A phenylalanine on one of the target's strands presented its ring to the binder, and side chains from two binder helices gathered around it. The target was a chalcone isomerase domain-containing protein from Chryseobacterium, and the binder was a 63-residue minibinder. All structures and binding effects here were predicted by computer, and none was measured.

Target sequence: MKNVFMLALIFCASFCFAQKEDLKKTIKEESIGGSLDFTKTIEEKYSSAPFIRFGDILYNKKDFAILFWGAKVKHLGIESLDEAIKLWEEIHKKKLTKSENKALKTGFETKFE

Starting binder: SDSYRREVISTLKELLDNGEIEKAYEFLYELLDDKGVSPETKRELQRIFLRWYYENYGEEFVV

That phenylalanine was the target's F51. Each step made replacements in the baseline, meaning the best binder so far.

The first step combined Y25A, L50F and Y53S. The binder's Y25, on helix 2, had lain against target F51, Y59, N60, D63 and S99, hydrogen-bonding to D63 and the N60 backbone. On helix 3, L50 had touched target R53 and L58, while Y53 had covered target P50, F51 and L58. The variant was predicted to bind far less readily, and no reliable complex emerged. Losing both tyrosine rings probably hollowed out the interface, though no single replacement could be blamed.

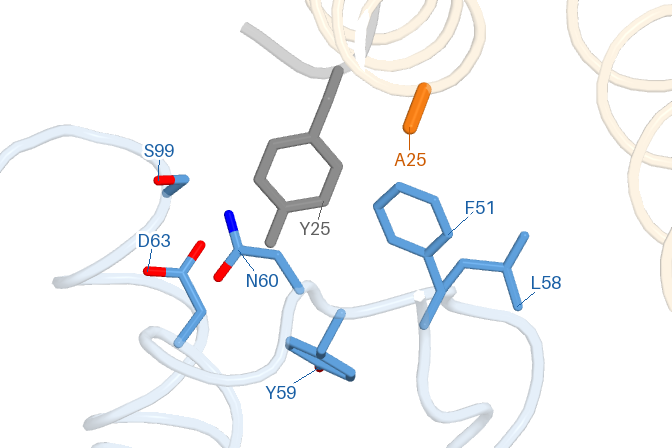
Y25A near target F51, Y59, N60 and D63, with the old side chain gray, the new one orange and target residues blue. These views use one predicted model apiece and draw its polar contacts as dashes; the text goes by what most predictions agree on, which may be fewer bonds.

Next came Q46N, L50M and Y54E, all on helix 3. Q46 had grazed target I57, L50 had rested on target R53 and L58, and Y54 had hydrogen-bonded to that arginine. Introducing the trio raised the predicted affinity, making this the baseline. N46 hydrogen-bonded to the target's D56 backbone, M50 kept the leucine's partners, and E54 made no lasting contact. The new bond may have helped, but the three shared the credit.

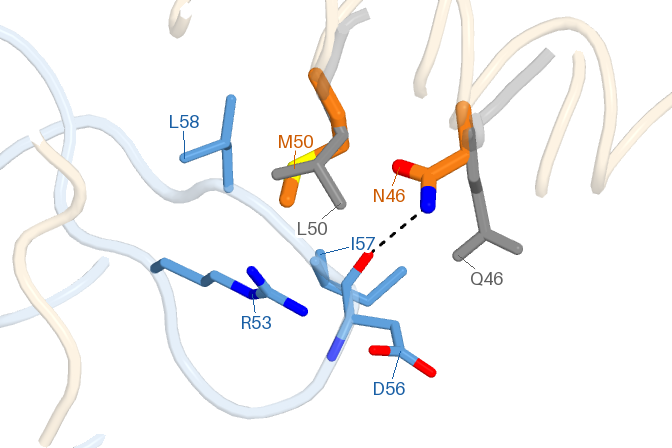
L50M and Q46N beside target R53, D56, I57 and L58.

Y25F removed just the hydroxyl from the tyrosine that bonded to target D63 and N60. Relative to the baseline, the modelled interaction was far weaker, with no trustworthy pose. A ring alone was evidently insufficient, probably because the hydroxyl satisfied polar target groups that the binder covered.

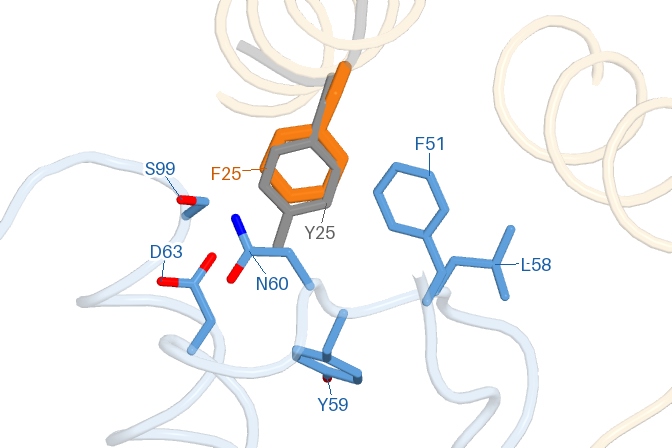
Y25F near target F51, Y59, N60 and D63.

E22L, Y25H and Y29M then went into helix 2. E22 had brushed target N60, Y25 had held its hydrogen bonds, and Y29 had touched target I57, Y59, K98, S99 and K102 while bonding to the L58 backbone. The computed effect on binding was unfavorable. L22 reached target F51, and M29 kept only I57 and K102. H25 bonded to the target's L58 backbone instead of N60 and D63, perhaps because histidine was too short to replace tyrosine.

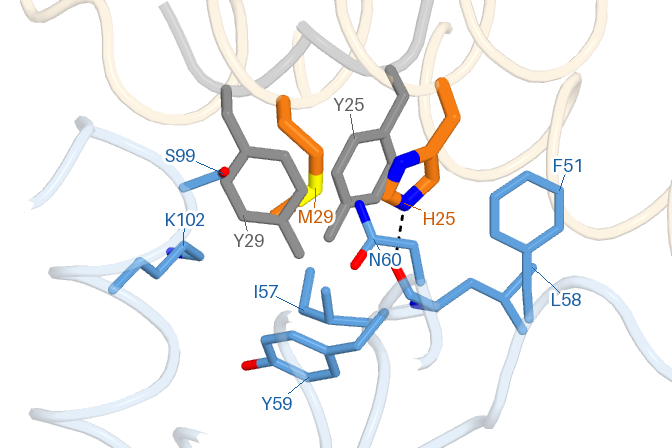
Y25H and Y29M among target F51, I57, L58, Y59, N60 and K102.

V63W enlarged the binder's last residue, which had touched target Y46, F54 and F64 and paired backbones with R53. Predicted binding strength seemed level with the baseline, so valine stayed. The tryptophan kept the backbone bond and traded target Y46 for F68 and F112. Reaching further among aromatic rings brought no apparent benefit.

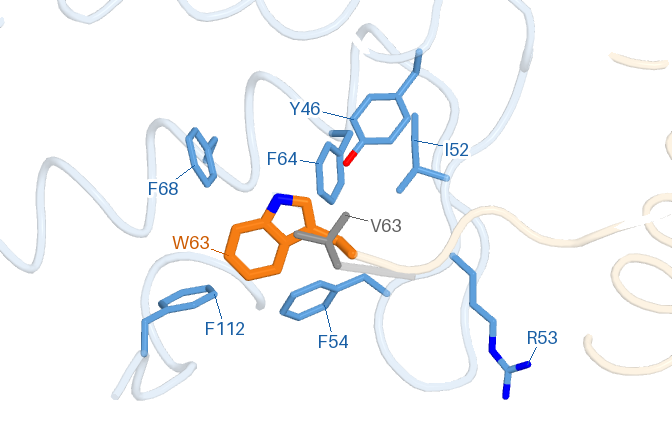
V63W with target Y46, R53, F54, F64, F68 and F112.

Y29M was then tried alone, replacing the ring that lay between the target's I57 and its helix bearing K98 and K102. The binder was predicted to bind more readily, and became the baseline. M29 touched target I57, Y59, S99 and K102 but gave up the L58 backbone bond. Nearby, binder E22 gained a hydrogen bond to target N60 and binder L32 met K102, while binder D33 lost its salt bridge to K98. Flexible methionine may have let helix 2 settle better. The earlier loss therefore pointed toward Y25H or E22L.

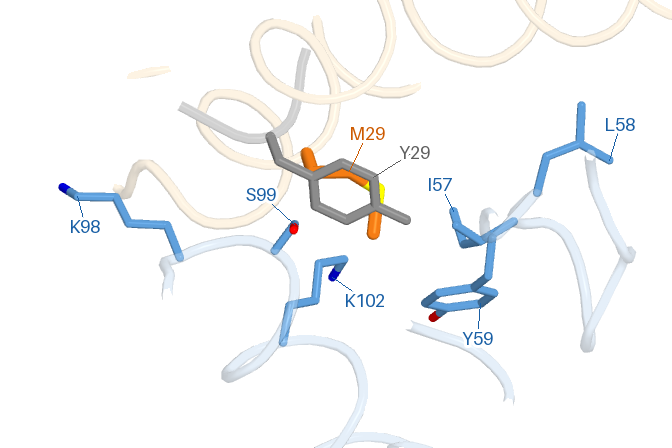
Y29M beside target I57, Y59, K98, S99 and K102.

E30D shortened a helix 2 side chain that leaned on target K98. Introducing it left the predicted affinity about the same, and it was not kept. Aspartate only skimmed the lysine, suggesting that close packing there mattered little.

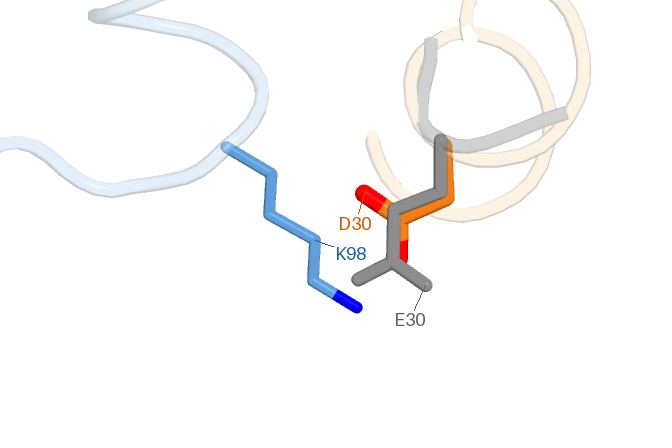
E30D next to target K98.

The following step joined E30V, F49K and M50I. E30 had touched target K98, while on helix 3, F49 had pressed against target F51 and L58, and M50 against R53 and L58. The modelled interaction became far weaker than the baseline's, without a dependable pose. A charged lysine in that hydrophobic patch was a plausible cause, although the other replacements could have contributed.

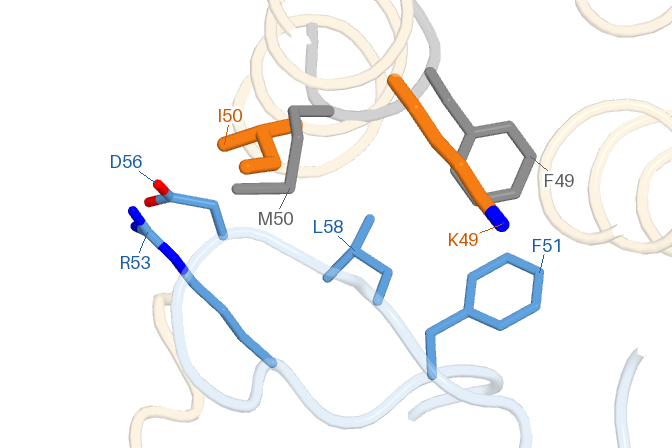
M50I and F49K near target F51, R53, D56 and L58.

E26K, L32R and F49L followed. On helix 2, E26 had hydrogen-bonded to target S99 while sitting near the like-charged D63, and L32 had touched target I57 and K102. F49 had spanned target F51 and L58. The computed effect was strongly unfavorable. K26 found no stable partner, R32 kept only I57, and L49 only L58. Binder M29 also lost target I57 and K102. Charge repulsion from K102 and thinner cover over F51 may both have hurt.

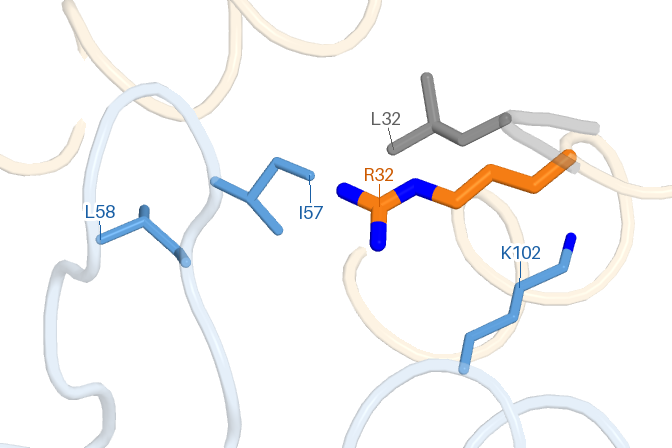
L32R beside target I57, L58 and K102.

S3E changed a helix 1 residue with no lasting target contact. Predicted binding seemed unchanged, and the baseline stood. The glutamate likewise stayed out of the interface.

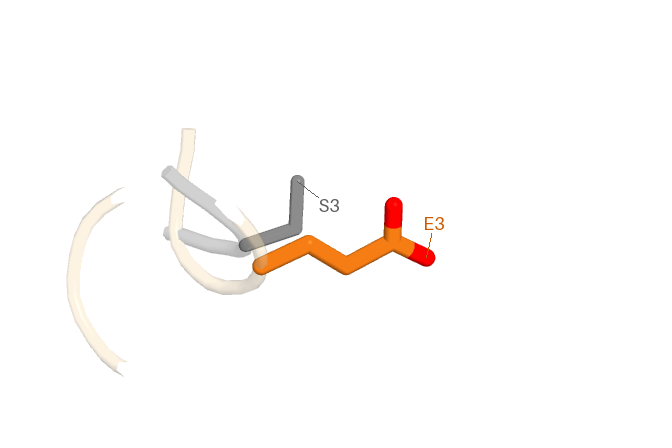
S3E, with no target residue close enough to draw.

E22D, Y53F and Y57F came together. E22 had bonded to target N60. On helix 3, Y53 had covered target P50, F51 and L58 and bonded to the F51 backbone, while Y57 had rested on P50. This binder was predicted to bind less readily. Both phenylalanines kept their packing, but the hydrogen bonds from positions 22 and 53 disappeared, either of which might have explained the decline.

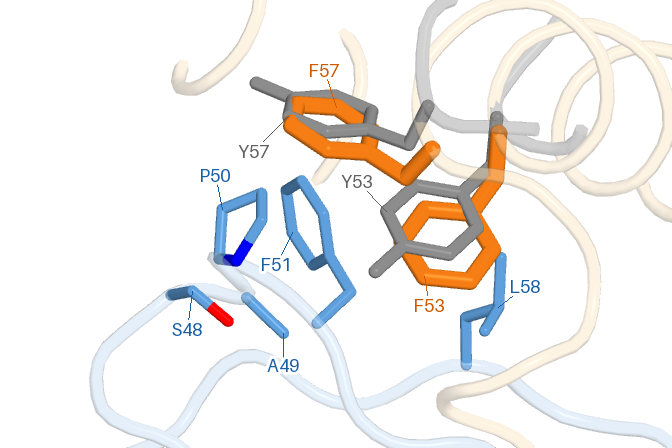
Y53F and Y57F near target P50, F51 and L58.

N46Q restored the original glutamine where asparagine had bonded to the target's D56 backbone. Introducing it lowered the predicted affinity. Glutamine made the same bond, so the contacts did not explain the loss. The shorter amide may have held it with less strain, and the result suggested that Q46N had contributed to the earlier gain.

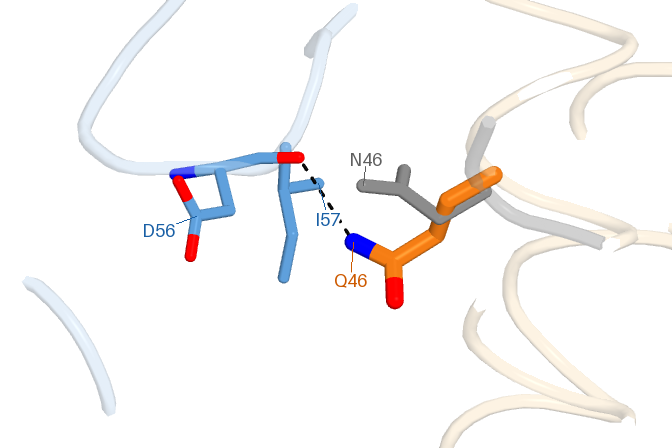
N46Q beside target D56 and I57.

Another step combined Y25T, D33Q and Y57E. Y25 had bonded to target N60 and D63, D33 on helix 2 had by now formed a salt bridge with target K102, and Y57 had touched target P50. Relative to the baseline, the modelled interaction was far weaker, and no convincing pose was found. Threonine's hydroxyl presumably could not reach as far as tyrosine's, though the other losses may have added to the damage.

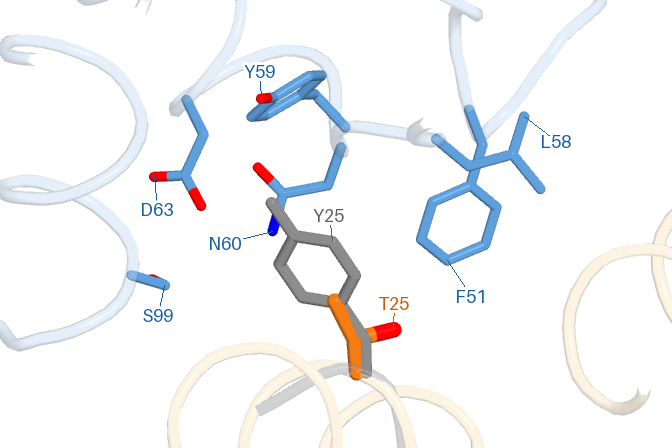
Y25T, laid onto the earlier design's pose, near target F51, Y59, N60 and D63.

I21K replaced a helix 2 isoleucine resting on target F51. The computed effect was neutral, and isoleucine was retained. Lysine touched target P50 and F51, and binder E22 also met F51. The lysine's hydrocarbon stem could probably do the packing while its charge stayed in water.

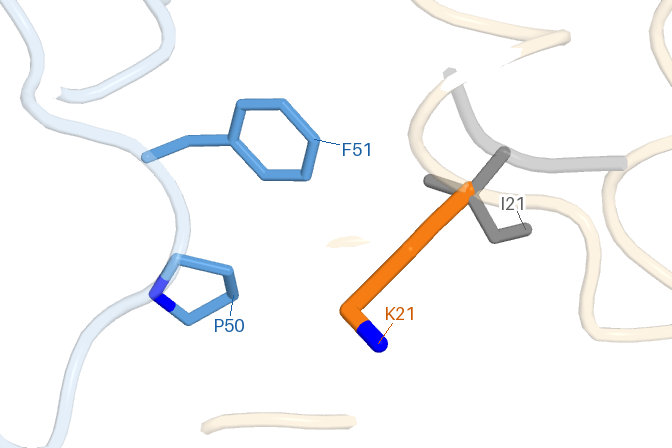
I21K against target P50 and F51.

F61E altered the binder's tail, where the phenylalanine had touched target R53. Predicted binding strength seemed level with the baseline, which stayed in place. E61 touched target Y46 and paired backbones with R53, a bond that needed no particular side chain.

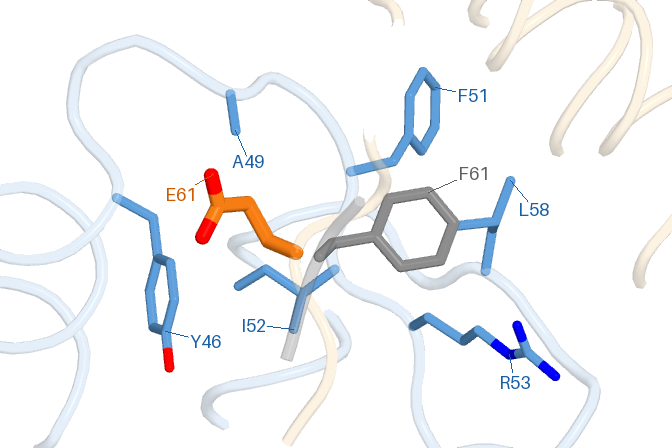
F61E near target Y46, A49 and R53.

V62M changed the neighboring valine, which had only brushed target Y46 and R53. The binder was predicted to bind much as before, and the replacement was dropped. Methionine found no consistent contact, and binder V63 lost target F64, apparently at little cost.

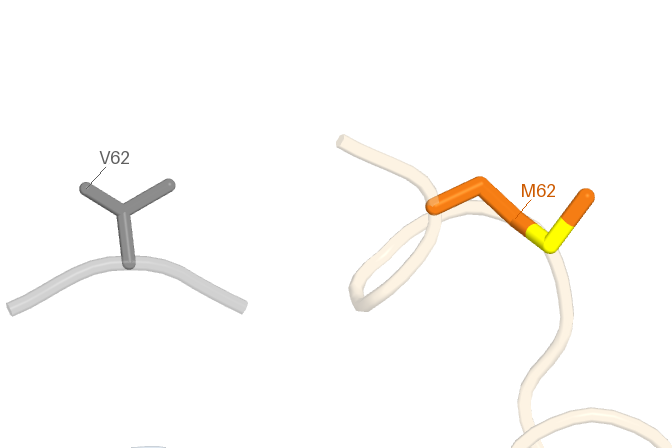
V62M, with the old binder laid onto the new pose and no target residue close enough to draw.

E60P replaced a glutamate in the loop after helix 3 that had no regular target contact. Introducing proline raised the predicted affinity, giving a new baseline. P60 nestled against target R53 and L58, and binder F61 gained target Y46. Proline probably supplied a small hydrophobic surface while stiffening the tail for strand pairing.

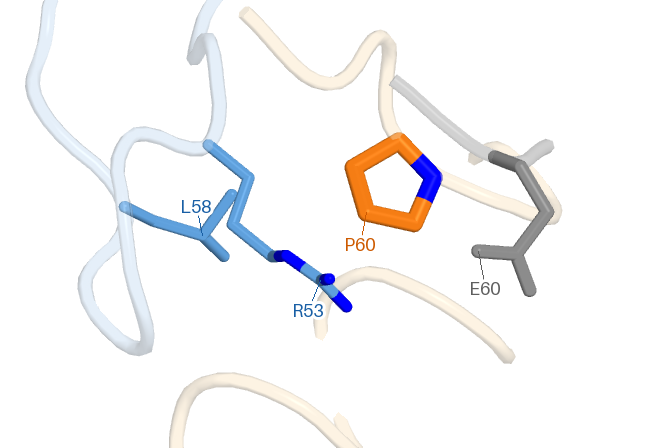
E60P against target R53 and L58.

That design was the best overall. Carrying Y29M, Q46N, L50M, Y54E and E60P, it was predicted to bind far better than the start, through a confidently modelled interface.

Final binder: SDSYRREVISTLKELLDNGEIEKAYEFLMELLDDKGVSPETKRELNRIFMRWYEENYGEPFVV

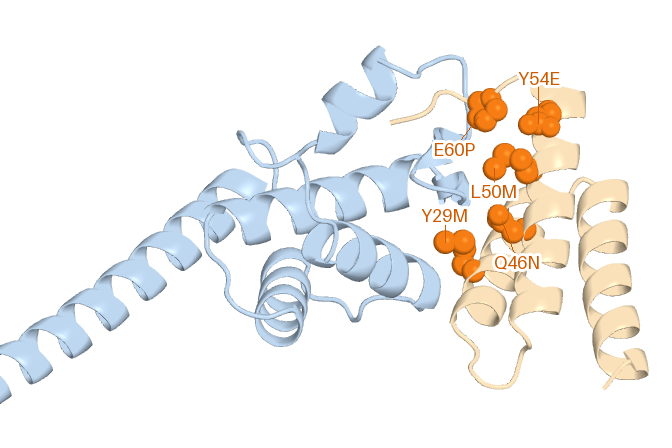
The final complex, with the target pale blue, the binder pale orange and side chains that differ from the start as orange spheres.

For this target, the predictions favored a tyrosine at binder position 25, with its ring on target F51 and Y59 and its hydroxyl bonded to D63 and the N60 backbone. They favored methionine over tyrosine at 29 beside target I57 and K102, asparagine over glutamine at 46 for the D56 backbone, and proline at 60 against R53 and L58. The best design also covered target P50, F51 and L58 with binder F49, M50, W52, Y53 and Y57, although these were never tested singly.

Binder positions 3, 21, 30 and 61 to 63 tolerated the replacements tried, and extra bulk at the tail's end earned nothing. The clearest thing to avoid was losing the tyrosine at 25. On evidence from combined replacements only, the predictions also discouraged shrinking or charging F49, removing the hydroxyl or ring of Y53, and adding positive charge near the target's K102.